Near the end of this target's chain sits a tryptophan, a broad, flat, greasy side chain in a loop, and a binder that ignores it gives up a great deal of surface. The target is a DUF3006 domain-containing protein from Clostridiaceae, and the binder is a small helical protein. Every structure and every binding effect described here is computed; nothing has been measured.

Target sequence: MKVLIDRFEGDYAVCERENREIINIEKYKIPKEAKEGDVLIIENDRIIIDKEETEKRKKEIEALTDDIWE
Starting binder sequence: SLAARRKVEIAKLQVLRVKKLLEGIESPTVLKELLGILRRQVNERAAVARNNGAPEGEREAYEAAMKVIEEFEAQQ

The predicted pose of the binder on its target:
């Protein structure tokens, strides 16, 4: 399962699933270096950062602004 | 001058493009990230315009773009 970190609130990361459902994940279960905008892979007993999807997503979002400044 | 007027009109068009882009985003998470990106881009352009003595209308346009961004941020 993949989720996007939207924000941190107290001891939880507020995350969004691919279907836009919001789930809260306790921070101690998440890699310490995880930040807002990172994509996580959740598999049974572990949670890791999907670095490739995180970077792809950031580039796609930034590309939305390309036509504004031209 | 004609050059100054053109810069003002271009900047006004860019403000409209900012607003149109933000109005088209349905995902709250994408919108939040996009607002952060646009804030940095508008701030940089406003700083360049200020440092280069840009026409008042151009500087006002970038201030208007920032207000559009702030209005969307307040809705988050």
């Amino acid at each position: 399962m993949k989720v996007l970190i939207d924000r941190f609130e107290g001891d939880y990361a507020v995350c969004e699933r691919e279907n836009r459902e919001i789930i809260n994940i306790e921070k101690y279960k998440i890699p310490k270096e995880a930040k807002e905008g990172d994509v996580l892979i959740i598999e049974n007993d572990r949670i890791i950062i999907d670095k490739e999807e995180t970077e792809k997503r950031k580039k796609e979002i930034e590309a939305l602004t390309d036509d504004i400044w031209e | 001058s004609l050059a100054a007027r053109r810069k003002v009109e271009i900047a006004k068009l860019q403000v409209l493009r900012v607003k149109k882009l933000l109005e088209g985003i349905e995902s709250p998470t994408v919108l939040k990230e996009l607002l952060g990106i646009l804030r940095r881009q508008v701030n940089e352009r406003a700083a360049v315009a200020r440092n280069n003595g840009a026409p008042e209308g151009e500087r006002e346009a970038y201030e208007a773009a920032m207000k559009v961004i702030e209005e969307f941020e307040a809705q988050q």

The tryptophan is target W69, flanked by I68 and E70. Beside it, a target helix offers I61, L64 and T65, with R57 further along. Charged residues, D6, E16, R20 and E36, lie toward the other end of the site. In the starting model, binder helix 1 reaches I68 and W69 through Q14, R17 and V18, while helix 2 runs from L4 at T29 to W69 at R45.

Each mutant is compared with the baseline, the best design so far, and replaces it only if predicted to bind better. Try guessing each result from the mutations alone.

The first mutant carries Q14I on helix 1 and E26V in the loop between helices 1 and 2. From what the model says, the pair likely diminishes binding, and by a large margin, so the baseline stays. Q14 lies against target I68 and W69, and E26 only brushes R20. With both changed, the model can't settle on a docked arrangement. Isoleucine should suit a greasy patch, so the contacts don't explain the failure.

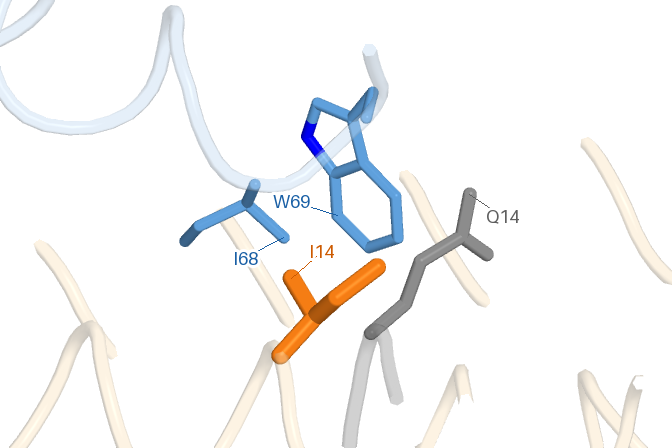
Q14I laid onto the earlier design's pose, with the old side chain in gray, the new one in orange and target I68 and W69 in blue. Here and below, any dashes link polar atoms that lie close in one sampled model; only those that persist from model to model count as bonds in the text.

Next come L13K on helix 1 and R45K on helix 2. Binding with this pair is predicted to hold, and the baseline is kept. Position 13 has no steady contact with the target before or after. K45 still lies against target W69, as R45 does, probably because both are long, positively charged side chains. R17 loses its hydrogen bond to the backbone of D67, apparently at little cost.

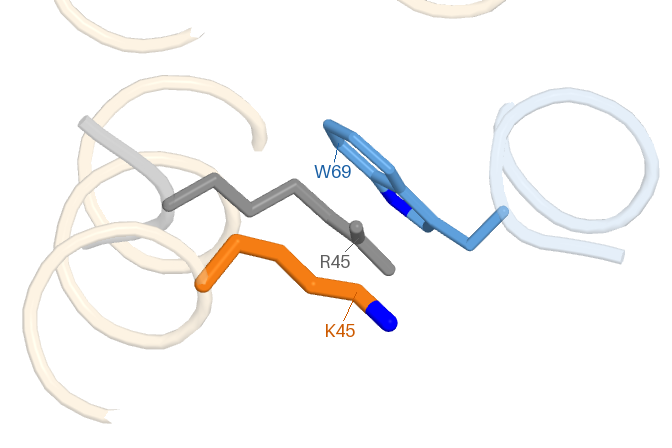
R45K beside target W69.

The next mutant combines I25M in the loop with L34G on helix 2. Swap in both and the binder ends up, by prediction, a weaker binder; the baseline doesn't change. L34 rests on target I61, and G34 hardly reaches it, likely because glycine has no side chain to fill the space. M25 gains a hydrogen bond from its own backbone to R20, but elsewhere Q14 loses W69 and R17 loses hydrogen bonds to the backbone of D67 and I68.

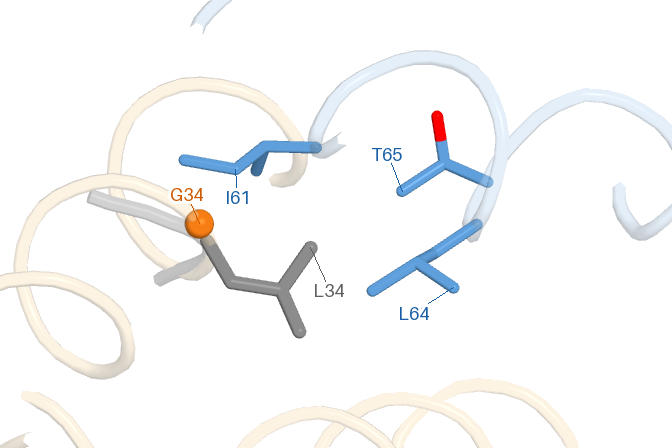
L34G with target I61, L64 and T65.

Two neighbors in the loop change together: E26D and S27N. Introduced into the binder, they give a predicted affinity that is conserved, and the baseline remains. E26 only grazes target R20, and D26 has no steady contact. S27 and N27 both make slight contact with E16 and R20. Such light contacts probably leave little to lose, though K32 also drops its hydrogen bond to the backbone of D6.

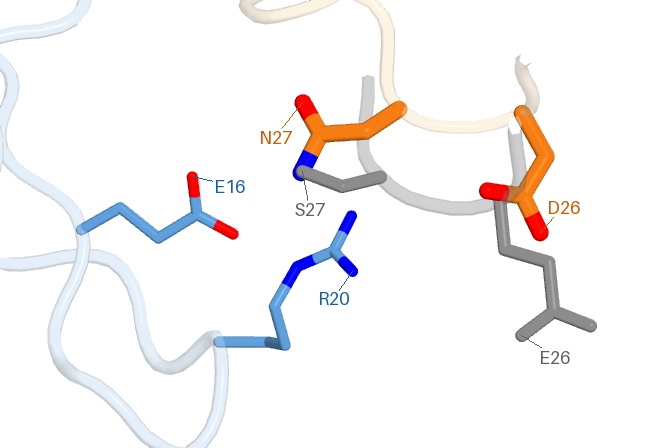
S27N and E26D near target E16 and R20.

R17Q on helix 1 is paired with V42M on helix 2. From what the model says, this mutant likely diminishes binding, so the baseline stands. R17 hydrogen-bonds to the backbone of target D67, I68 and E70; Q17 keeps only the packing on I68. Glutamine is shorter and uncharged, which may explain the loss. M42 still covers W69 as V42 does, but the two mutations aren't separated.

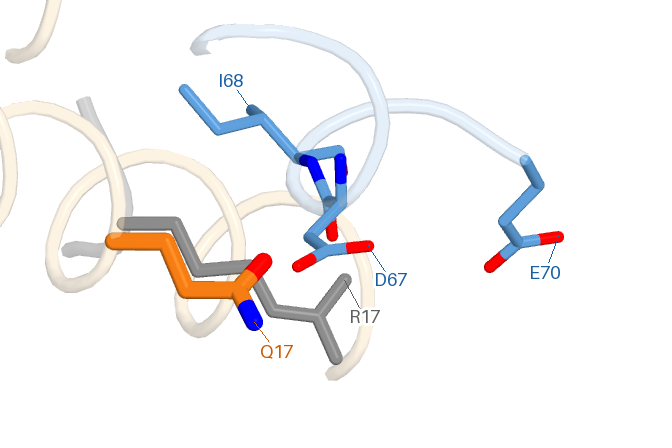
R17Q with target D67, I68 and E70.

Two methionines enter helix 2, as K32M and Q41M. Binding with them is predicted to worsen, and the baseline is retained. K32 pairs its charge with target E36 and hydrogen-bonds to the backbone of D6; M32 does neither. Q41 loses its hydrogen bonds to T65 and W69, though M41 still packs on both. Methionine can't replace a lysine's charge, a likely part of the cost.

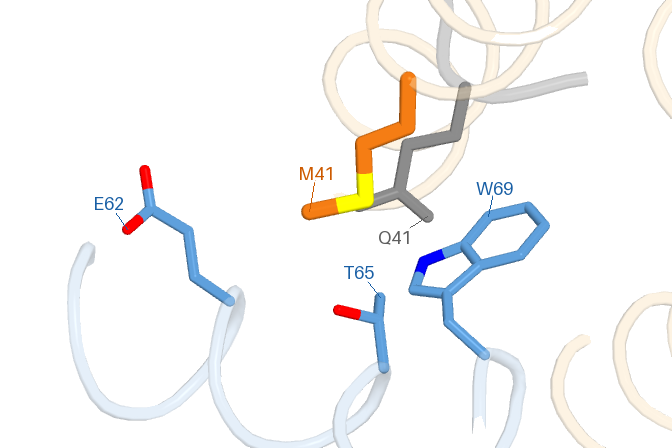
Q41M with target E62, T65 and W69.

Now R17H on helix 1 joins L38Y on helix 2. Swap in both and the binder ends up, by prediction, a far weaker binder; the baseline survives. R17 holds the backbone of target D67, I68 and E70, while L38 packs on T65. No reliable docked arrangement emerges for the mutant. Tyrosine is bulkier than leucine and may crowd the helix, but either mutation could be responsible.

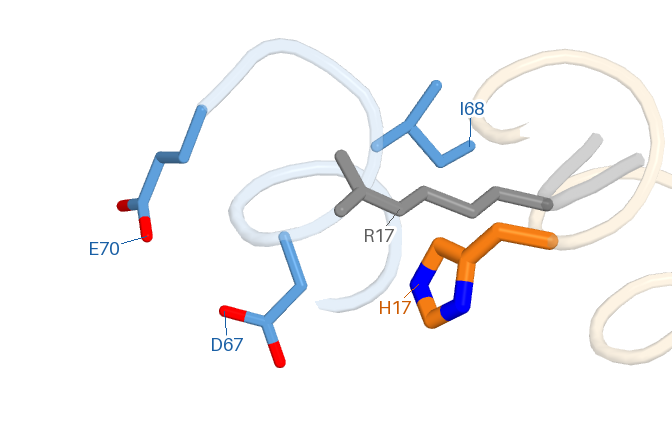
R17H laid onto the earlier design's pose, with target D67, I68 and E70.

E33R on helix 2 comes with Y62R on helix 3. Introduced into the binder, they give a predicted affinity that is badly compromised, and the baseline is unchanged. E33 forms a salt bridge with target R57 and packs on I61, while Y62 only skims W69. The model again finds no dependable docked arrangement. R33 would set positive against positive at R57, a plausible cause, though Y62R changes too.

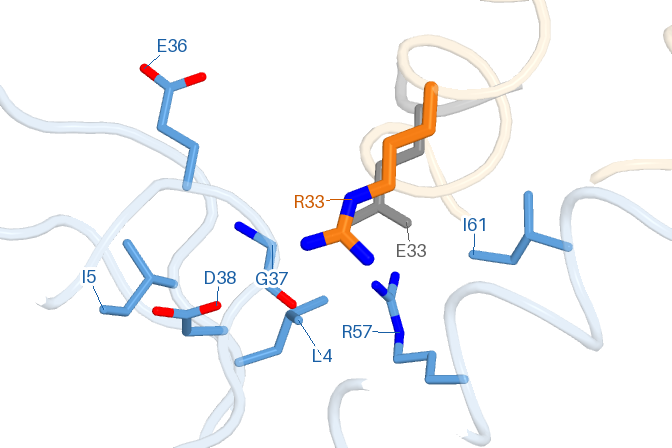
E33R laid onto the earlier design's pose, with target L4, I5, E36, G37, D38, R57 and I61.

V30D on helix 2 and Y62Q on helix 3 are introduced together. From what the model says, the pair likely enhances binding, and this mutant becomes the baseline. V30 lightly touches target R57 and I61; D30 forms a salt bridge with R57 and packs on I61. The opposite charges offer a sensible reason. Q62 loses Y62's slight contact with W69. Elsewhere, Q14 gains a hydrogen bond to the backbone of W69, and S27 gains one to E16.

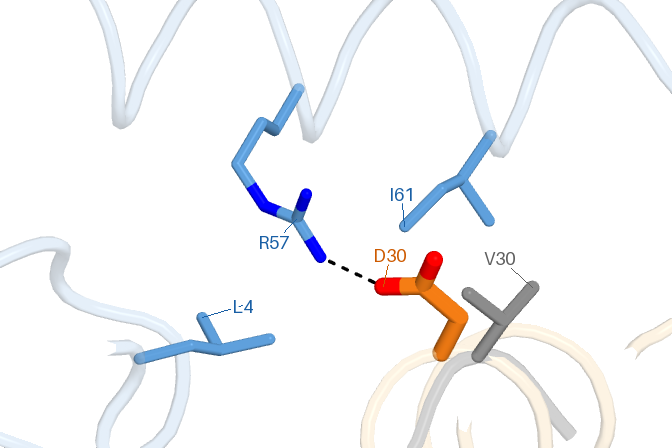
V30D with target L4, R57 and I61.

On this new baseline, helix 2 takes T29N and R40Q. Binding with the pair is predicted to worsen greatly, so the baseline holds its place. T29 packs on target L4 and D6 and hydrogen-bonds to D6 and E16. N29 keeps the packing and the E16 bond, loses the one to D6, and gains a hydrogen bond from its backbone to R57. R40 gives up its salt bridge with E62, since glutamine carries no charge. S27 also loses its hold on E16 and R20.

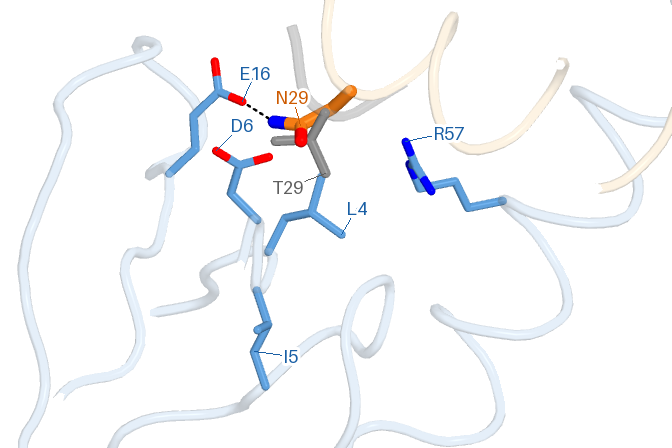
T29N with target L4, I5, D6, E16 and R57.

S27T in the loop is combined with K32E on helix 2. Swap in both and the binder ends up, by prediction, much weaker; the baseline stays. K32 pairs with target D6 and E36, both acidic, and E32 has no steady contact. Negative facing negative probably hurts. T27 also trades S27's hydrogen bond to E16 for slight touches, so the blame may be shared.

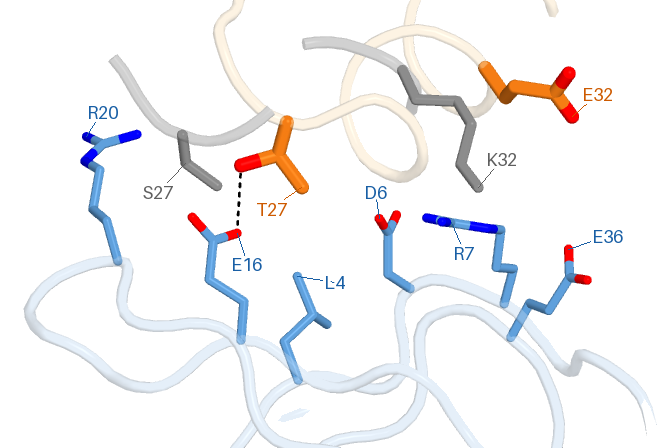
S27T and K32E with target L4, D6, R7, E16, R20 and E36.

R40Q returns, this time with R45V, also on helix 2. Introduced into the binder, the pair gives a predicted affinity that is conserved, and the baseline carries on. The salt bridge from R40 to target E62 disappears once more, yet V45 still packs on W69, as a nonpolar side chain readily can. Since R40Q is tolerated here, T29N becomes the stronger suspect in the earlier mutant that paired them.

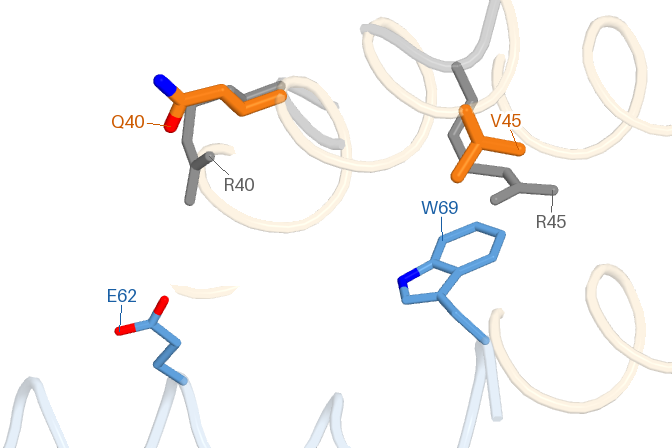
R45V and R40Q with target E62 and W69.

Helix 1 now receives Q14N and L21I. From what the model says, the two likely have no effect on binding, and the baseline is kept. N14 still packs on target W69, but its hydrogen bond moves from the backbone of W69 to that of E70. I21 covers L64 and I68 just as L21 does, which fits two nonpolar side chains of the same size. R17 also gains a salt bridge with E70.

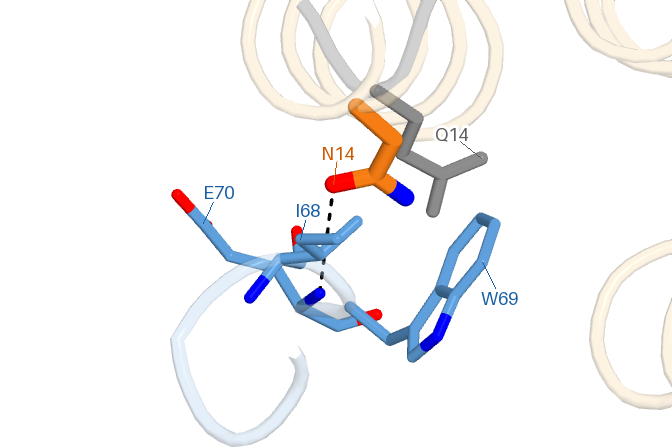
Q14N with target I68, W69 and E70.

R17N on helix 1 is joined by E26Y in the loop. Binding with this pair is predicted to worsen sharply, and the baseline remains. N17 keeps its packing and a hydrogen bond to the backbone of target I68, but loses those to D67 and E70; asparagine is probably too short to do arginine's full job. Y26, like E26, only brushes R20, while S27 loses its packing there.

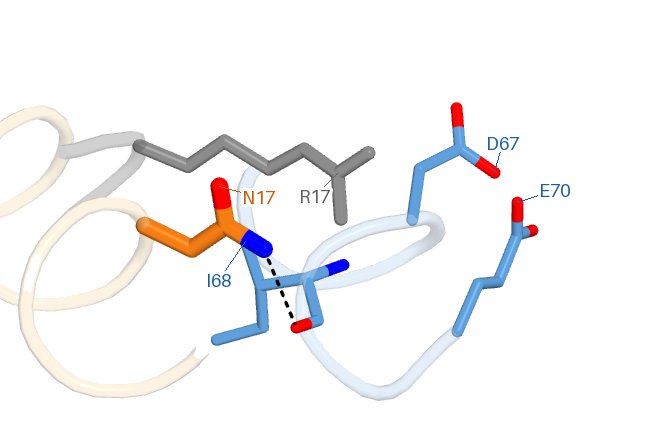
R17N with target D67, I68 and E70.

Q14E on helix 1 is paired with L34V on helix 2. Swap in both and the binder ends up, by prediction, a stronger binder, and it becomes the baseline. E14 still packs on target W69 and now hydrogen-bonds to the backbone of E70. V34 stays on I61, as a smaller but still nonpolar side chain plausibly can. Elsewhere, R17 gains a salt bridge with E70 and E33 one with R57. The mutations aren't separated, so neither earns sole credit.

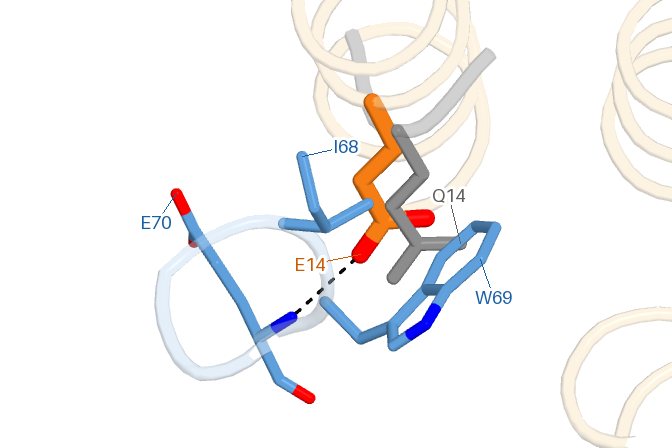
Q14E with target I68, W69 and E70.

From this baseline, L21D on helix 1 is tried with E26D in the loop. Introduced into the binder, they give a predicted affinity that is severely compromised, so the baseline doesn't move. L21 packs on target L64 and I68, and E26 now forms a salt bridge with R20. No trustworthy docked arrangement appears for the mutant. A charged aspartate among greasy side chains is the likelier problem, since E26D was tolerated earlier, though in a different baseline.

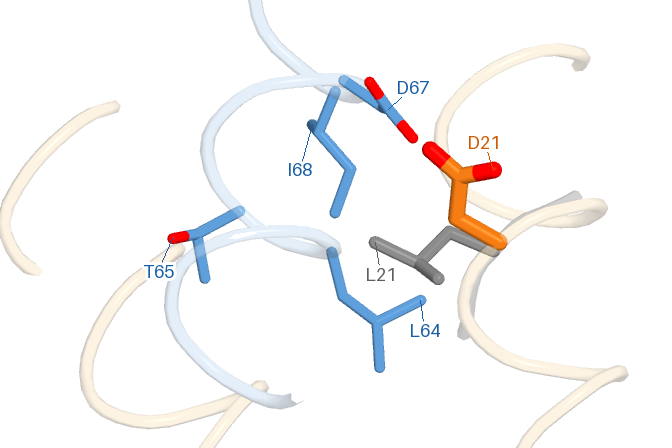
L21D with target L64, T65, D67 and I68.

E14D on helix 1 accompanies E26R in the loop. From what the model says, this mutant likely diminishes binding, and the baseline stays put. D14 keeps both the packing on target W69 and the hydrogen bond to the backbone of E70. The clearer change is at R26, which loses E26's salt bridge with R20; two positive charges there should repel. Still, E14D can't be cleared.

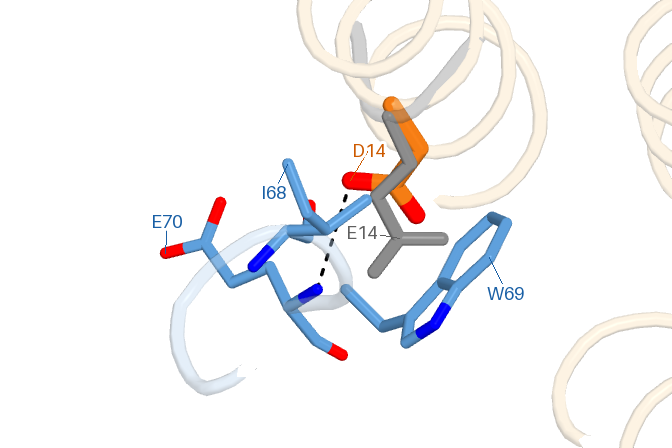
E14D with target I68, W69 and E70.

E14I on helix 1 is combined with E33D on helix 2. Binding with the pair is predicted to improve, and this mutant becomes the baseline. I14 keeps packing on target W69 but gives up the hydrogen bond to the backbone of E70. D33 preserves the salt bridge with R57, as expected from its matching charge. L21 gains packing on T65, and R17 exchanges its salt bridge with E70 for a hydrogen bond to that residue's backbone. The contacts don't show which change matters more.

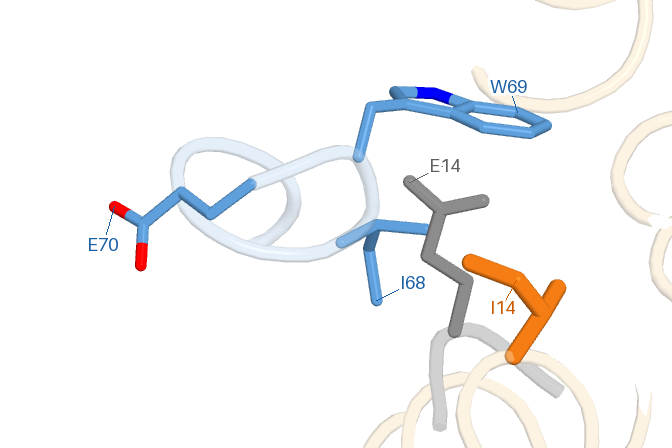
E14I with target I68, W69 and E70.

This last mutant is the best design overall, predicted to bind far better than the start. It carries Q14I, V30D, E33D, L34V and Y62Q.

Final binder sequence: SLAARRKVEIAKLIVLRVKKLLEGIESPTDLKDVLGILRRQVNERAAVARNNGAPEGEREAQEAAMKVIEEFEAQQ

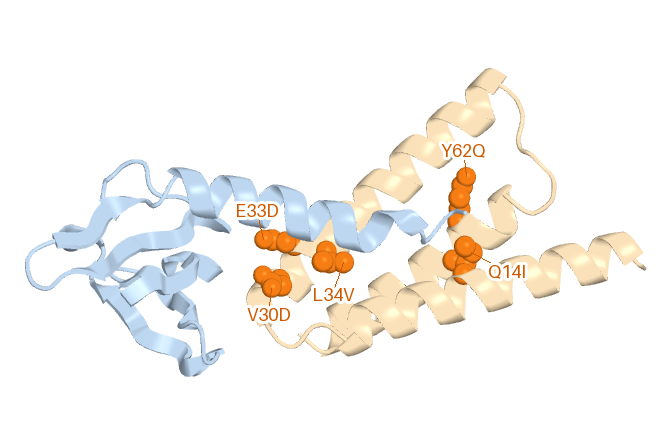
The whole final complex, with the target in pale blue, the binder in pale orange and the side chains that differ from the start as orange spheres.

What does this target want from a binder? The predictions favor a nonpolar strip on helix 2, with V34 and I37 on target I61, L38 on T65, and V42 on W69. Glycine at 34 and tyrosine at 38 both appear in losing pairs. Position 45 also covers W69, and there arginine, lysine and valine all seem to serve. On helix 1, position 21 wants a nonpolar side chain for L64 and I68; leucine and isoleucine look alike, and aspartate is best avoided.

R17 is worth keeping for its hold on the target backbone near I68 and E70, since glutamine, histidine and asparagine all come with losses, though always beside a second mutation. Around target R57, the predictions favor acids at 30 and 33 and warn against arginine at 33. Facing D6 and E36, position 32 should stay lysine: both methionine and glutamate appear in weaker mutants. T29 also looks worth preserving, and in the loop a positive charge at 26, near R20, is a poor bet.

Position 14 teaches caution. Isoleucine there belongs to both a failed mutant and the best one, with different partners and baselines. A side chain's predicted value depends on its surroundings, so test such mutations singly before trusting them.